# Side-chain swaps in a minibinder against a bacterial virulence factor domain

The starting design is a 64-residue minibinder that lays two helices against its target, a bacterial virulence factor domain-containing protein. All structures and binding outcomes described here are computed, and none is measured.

Target sequence: MAELTVIRWRDIPAQVTAKEGRTTARRLLPDRFQEAIDEAALRAGLFGTDDYLAEWQRDTKPCGDDLEAAVEEEATRIDTAYPVDVLETLARAGGLREGTPA

Starting design: HPRLRELERMFRASAAIILDYLARRGDEGEYISKEEERFVKELIRLAFKIARELFGLRRALAAQ

On the binder's first helix, F11 and A15 rest near target Q34, and R12 forms a salt bridge with target D31. Farther along, binder L19 and L22 meet the target's strands around W56, while binder D20 and the loop residue D27 pair with target R26 and R58, respectively.

On the second helix, I44, F48 and R52 cover a largely hydrophobic patch made of target A41, L42, F47, Y52 and L53. Binder F55 lies across target D38, E39 and L42, and binder K41 and R58 form salt bridges with target D50 and E35, respectively.

Each mutant is compared with the parent sequence, meaning the best design so far. Its swaps are carried forward only if it improves on that parent.

## R24→L

With R24→L, the parent sequence is predicted to remain the better binder. Binder R24, on the first helix, only grazes target R26, yet the leucine mutant cannot be placed reliably on the target. So slight a contact does not explain the loss.

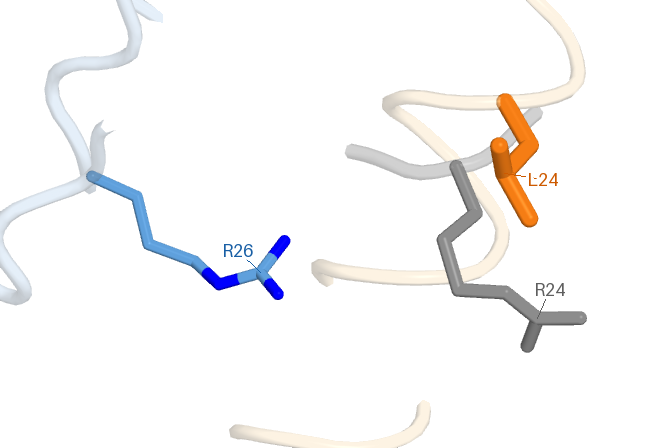
R24→L beside target R26, with the old side chain in gray, the new one in orange and the target's residues in blue. The close-ups each come from a single predicted structure, whose polar contacts are dashed; the text counts only contacts that most of the models share.

## L19→Y

Under L19→Y, the modelled interface becomes neither stronger nor weaker, and the parent sequence stays. Binder L19 sits against target A14, L28 and W56. Tyrosine keeps these partners and reaches target I7 and Q15, while binder G26 gains a backbone hydrogen bond to target R58.

Earlier in the helix, however, binder F11, R12 and A15 lose their packing against target E35, D31 and Q34, respectively. The gains around the larger ring may simply offset these losses.

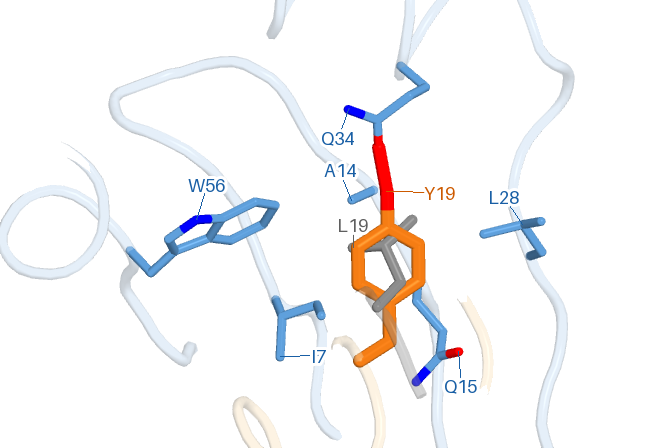
L19→Y among target I7, A14, Q15, L28, Q34 and W56.

## R25→F

R25→F diminishes predicted affinity relative to the parent sequence. Binder R25, late in the first helix, brushes target L53 and W56. An aromatic ring might seem suited to such neighbors, but the mutant has no dependable docked structure, and the cause remains unclear.

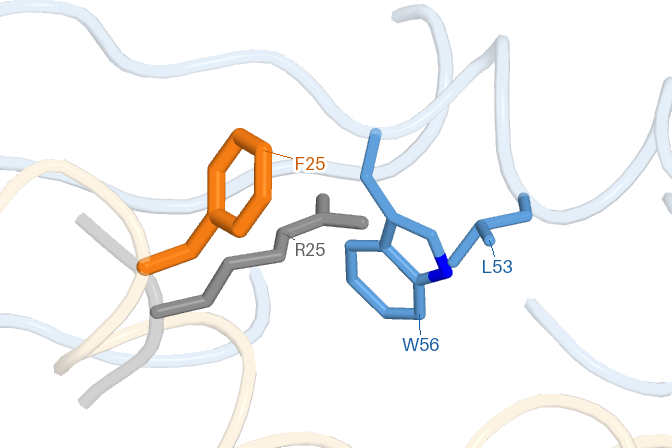
R25→F near target L53 and W56.

## G26→Q

If G26→Q is made, the parent sequence is expected to bind better than the mutant. Binder G26 lies at the end of the first helix, in marginal contact with target R58, and the glutamine mutant's placement is uncertain. Glycine can adopt backbone angles that other residues disfavor, so it may help the chain turn into the following loop.

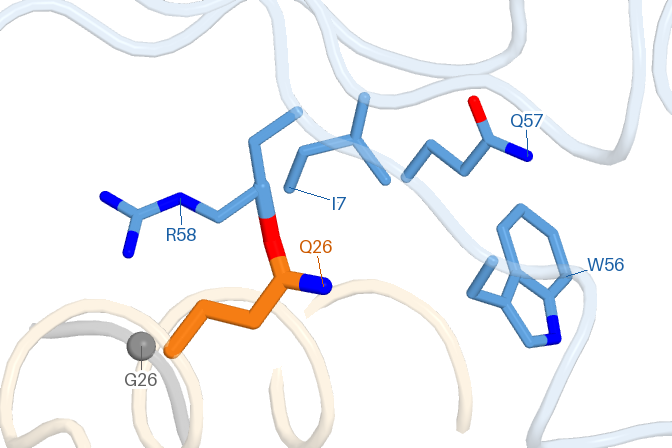
G26→Q with target I7, W56, Q57 and R58.

## L22→K and R52→N

Under L22→K and R52→N together, the predicted interface becomes weaker. In the parent, binder L22 packs against target W56 and makes a backbone hydrogen bond to target R58, while binder R52 leans on target L42.

No convincing arrangement emerges for the mutant. Lysine brings a charge to a hydrophobic contact, and asparagine lacks arginine's reach, so either swap or both could be responsible.

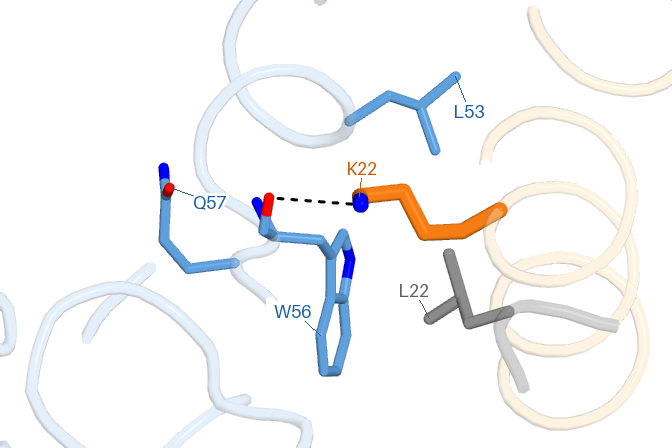
L22→K beside target L53, W56 and Q57.

## L19→S and R24→Y

Combining L19→S with R24→Y lowers computed affinity from that of the parent sequence. Binder L19 lies against target A14, L28 and W56, whereas binder R24 hardly meets the target. How the mutant would sit is unresolved. Shrinking leucine to a small polar serine plausibly removes useful packing, although this pair does not separate the two effects.

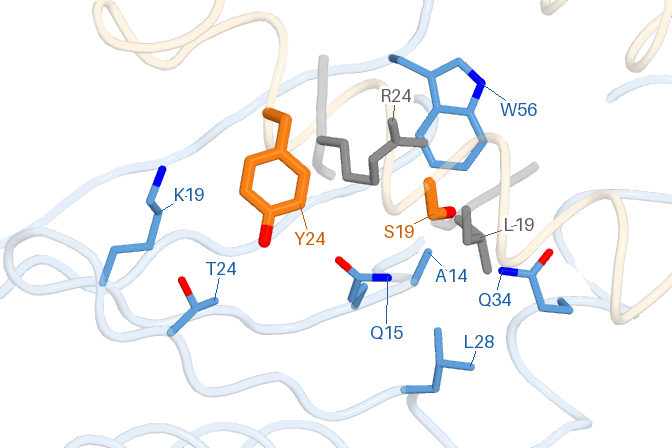
L19→S and R24→Y with target A14, Q15, K19, T24, L28, Q34 and W56.

## R12→Y and A23→R

With R12→Y and A23→R, the parent sequence remains the better binder in the prediction. Binder R12 packs against target D31 and pairs with its charge, while binder A23 sits just within reach of target I7, Q15, R26 and R58.

The mutant settles into no trustworthy binding mode. Tyrosine cannot form the salt bridge, and arginine at position 23 would bring bulk and positive charge close to the target's arginines. Either could contribute.

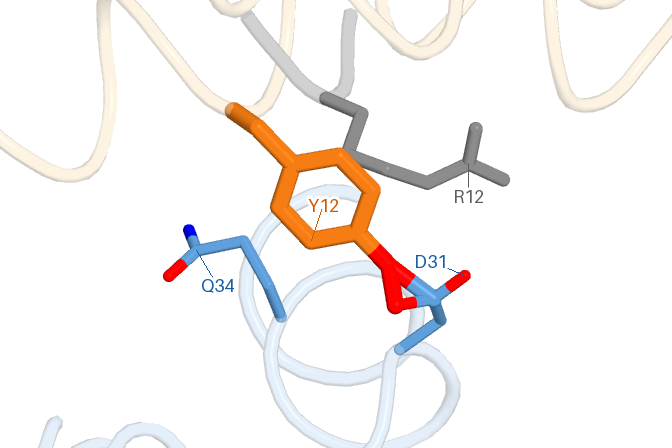
R12→Y next to target D31 and Q34.

## L22→V and A23→V

Under L22→V and A23→V, the modelled interface becomes stronger, and this mutant becomes the parent sequence. Binder V22 still rests on target W56. Binder V23 packs against target I7, which alanine only skimmed, and the backbone hydrogen bond to target R58 passes from position 22 to 23.

Elsewhere, binder Y21 gains contact with target L53, while binder L19 loses target L28 and binder F55 loses target D38. Compact hydrophobic side chains seem to fit well against the strands, but neither swap can be credited alone.

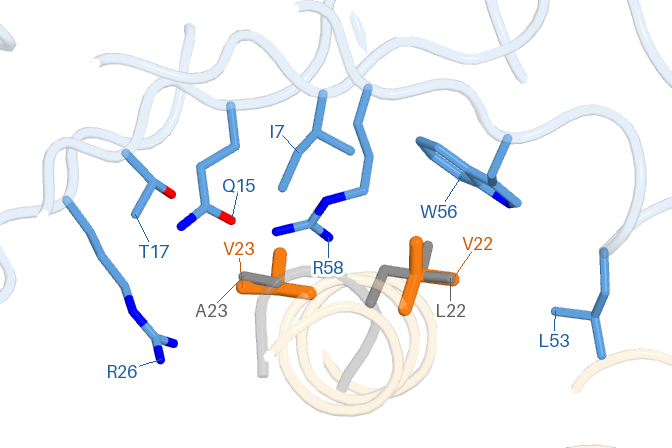
L22→V and A23→V among target I7, Q15, T17, R26, L53, W56 and R58.

## A47→H

A47→H greatly improves predicted affinity over the parent sequence. Binder A47, on the second helix, has no consistent contact with the target. Histidine is long enough to reach target D38, and its ring can donate a hydrogen bond to the carboxylate, a bond that appears in the model.

Neighboring binder F48 now also packs against target D38, and binder R52 lies on both L42 and F47 of the target. The gain probably reflects the new polar bond together with closer seating of the helix. H47 joins V22 and V23 in the parent sequence.

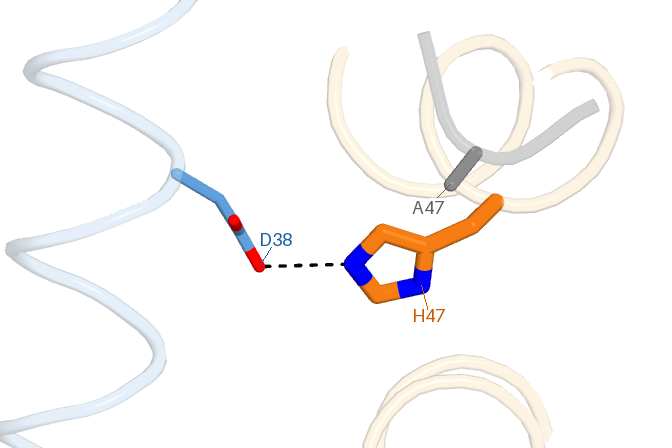
A47→H opposite target D38.

## K41→N

If K41→N is made, the mutant is expected to roughly match the parent sequence, which is kept. Binder K41 packs against target T49 and L53 and forms a salt bridge with target D50. The shorter, neutral asparagine retains only the T49 contact. The salt bridge appears to add little, perhaps because water competes for both charges.

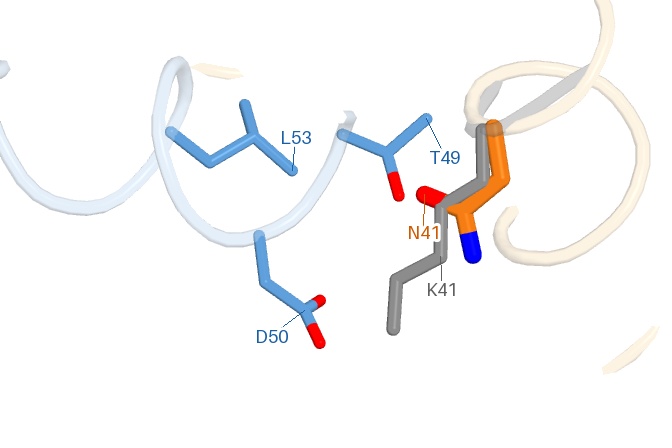
K41→N with target T49, D50 and L53.

## F55→K

Under F55→K, the predicted interface becomes far weaker. In the current parent, binder F55 spreads over E35, D38, E39 and L42 on a target helix. Lysine might look complementary to this acidic stretch, but the mutant cannot be docked with any certainty. The ring probably serves to cover the leucine and the carbon portions of the acidic side chains, a role that a flexible, charged chain fills poorly.

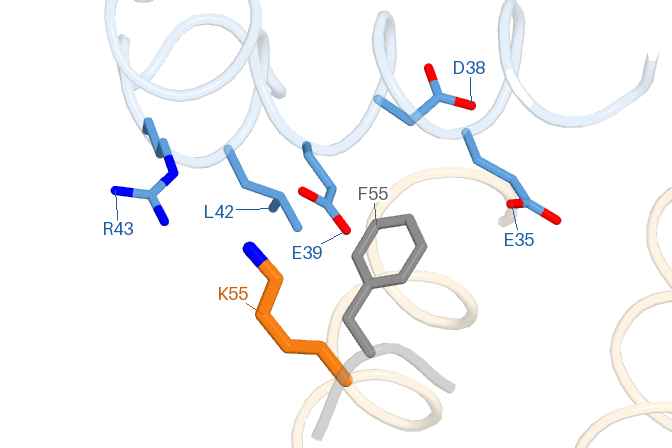
F55→K laid onto the parent's pose, with target E35, D38, E39, L42 and R43.

## G26→E and R52→L

Together, G26→E and R52→L sharply diminish computed affinity. Binder E26 packs against target R58 and forms a salt bridge with it, where glycine scarcely made contact, and binder H47 adds packing against target D38. Binder L52 keeps target L42 but loses target F47.

These contacts do not readily explain so large a drop. Losing the glycine may strain the end of the helix, consistent with G26→Q, and the shorter residue at position 52 may also carry a cost.

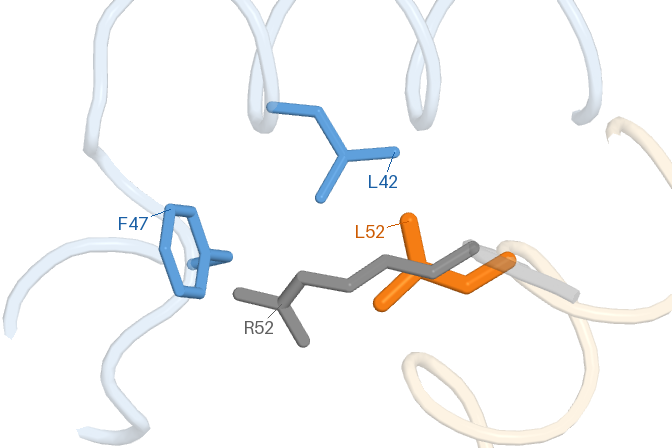
R52→L beside target L42 and F47.

## F55→V

With F55→V, the parent sequence is predicted to be by far the better binder. Valine keeps no lasting hold on target E35, D38, E39 or L42, all of which phenylalanine covers, and binder R52 slips off target F47. Read alongside F55→K, this suggests that the position needs a broad surface and reach as well as hydrophobicity.

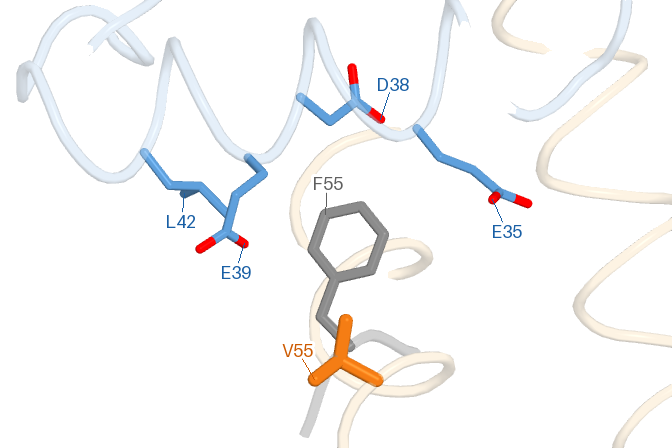
F55→V facing target E35, D38, E39 and L42.

## L19→S

Under L19→S alone, the computed interface becomes much weaker. Binder L19 in this parent lies on target A14, Q15 and W56, whereas serine only brushes target Q15, L28 and Q34. Binder R25 also loses its packing against target L53, as does binder R45 against target T49. Losses on both helices suggest that hydrophobic bulk here helps seat the whole binder.

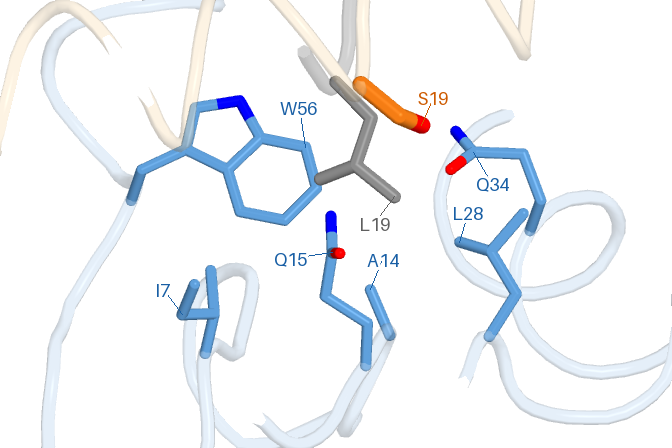
L19→S among target I7, A14, Q15, L28, Q34 and W56.

## R12→M

R12→M retains about the same predicted affinity, so the parent sequence is unchanged. Binder R12 forms a salt bridge with target D31, and methionine packs against that residue instead. The charge pair therefore seems dispensable, and its loss alone is unlikely to explain the earlier result for R12→Y with A23→R.

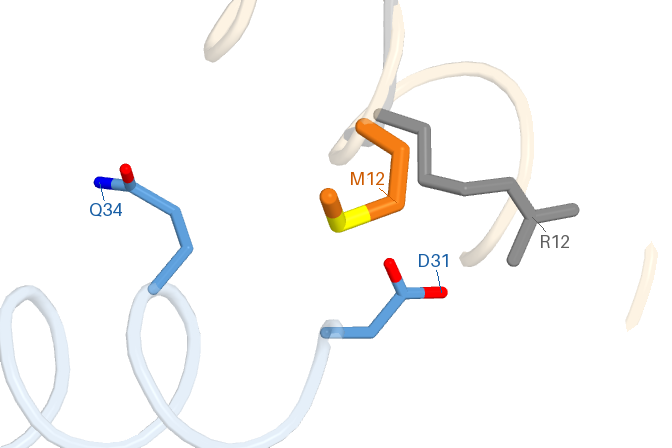
R12→M next to target D31 and Q34.

## L19→M

If L19→M is made, the parent sequence is expected to stay the better binder. Methionine preserves the contacts with target A14 and W56 and trades target Q15 for I7, an exchange that does not obviously account for the decline. Since tyrosine is tolerated here in the starting design, methionine's greater flexibility may be the drawback.

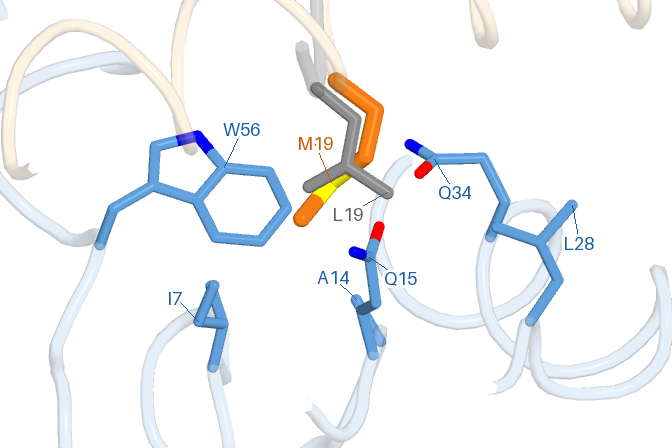
L19→M with target I7, A14, Q15, L28, Q34 and W56.

## Y21→F and F55→D

Under Y21→F and F55→D, the modelled interface becomes far weaker. Binder Y21 rests on target L53, and phenylalanine removes only its hydroxyl. Aspartate at binder position 55 removes the ring and would put a negative charge beside target E35, D38 and E39.

The mutant has no well-defined position on the target. F55→D is the likelier cause, given the other swaps at that site, but Y21→F is not tested alone.

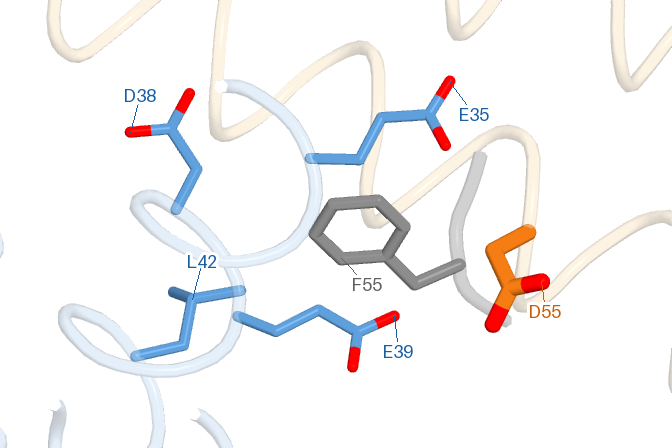
F55→D laid onto the parent's pose, with target E35, D38, E39 and L42.

## V22→I

V22→I leaves predicted affinity about level with the parent sequence and is not carried forward. Both side chains are β-branched and hydrophobic, and both pack against target W56. Isoleucine's extra carbon finds no new partner, which fits the unchanged outcome.

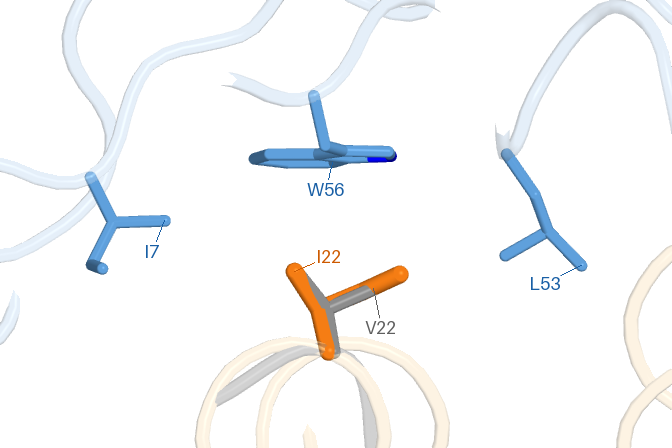
V22→I near target I7, L53 and W56.

## The resulting design

The best design overall carries L22→V, A23→V and A47→H. It is predicted to bind far better than the starting design, and its interface is modelled with confidence.

Final sequence: HPRLRELERMFRASAAIILDYVVRRGDEGEYISKEEERFVKELIRLHFKIARELFGLRRALAAQ

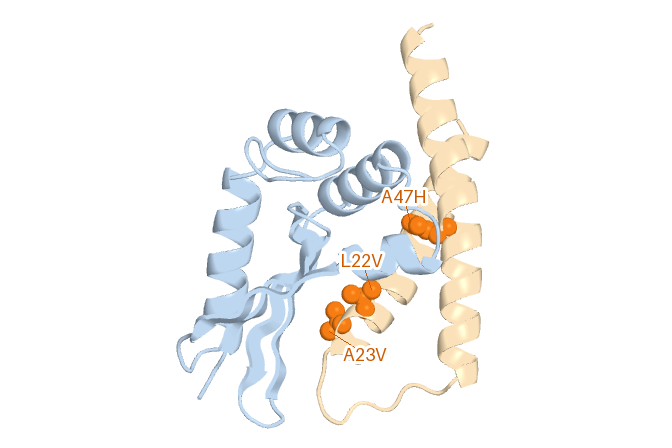
The whole final complex, with the target in pale blue, the binder in pale orange and the side chains that differ from the start as orange spheres.

## What this target wants from a binder

Along the target's helices, the predictions favor phenylalanine at binder position 55, covering target E35, D38, E39 and L42, and histidine at position 47, hydrogen bonding to target D38. Binder F11, I44 and F48 also supply packing in the model, although no swap tests them.

Along the strands, the predictions favor leucine at binder position 19, with tyrosine comparable in the starting design. They also favor compact hydrophobic residues against target W56 and I7: valine or isoleucine at binder position 22, together with valine at 23. The salt bridges from binder R12 and K41 each appear replaceable.

The predictions disfavor small or charged residues at binder position 55, and serine or methionine at 19. They also support keeping binder R24, R25 and G26 despite their sparse contacts. Binder R52 is prudent to keep, though it is changed only in pairs. Overall, well-fitted packing and a well-placed hydrogen bond appear to count for more on this surface than added charge pairs.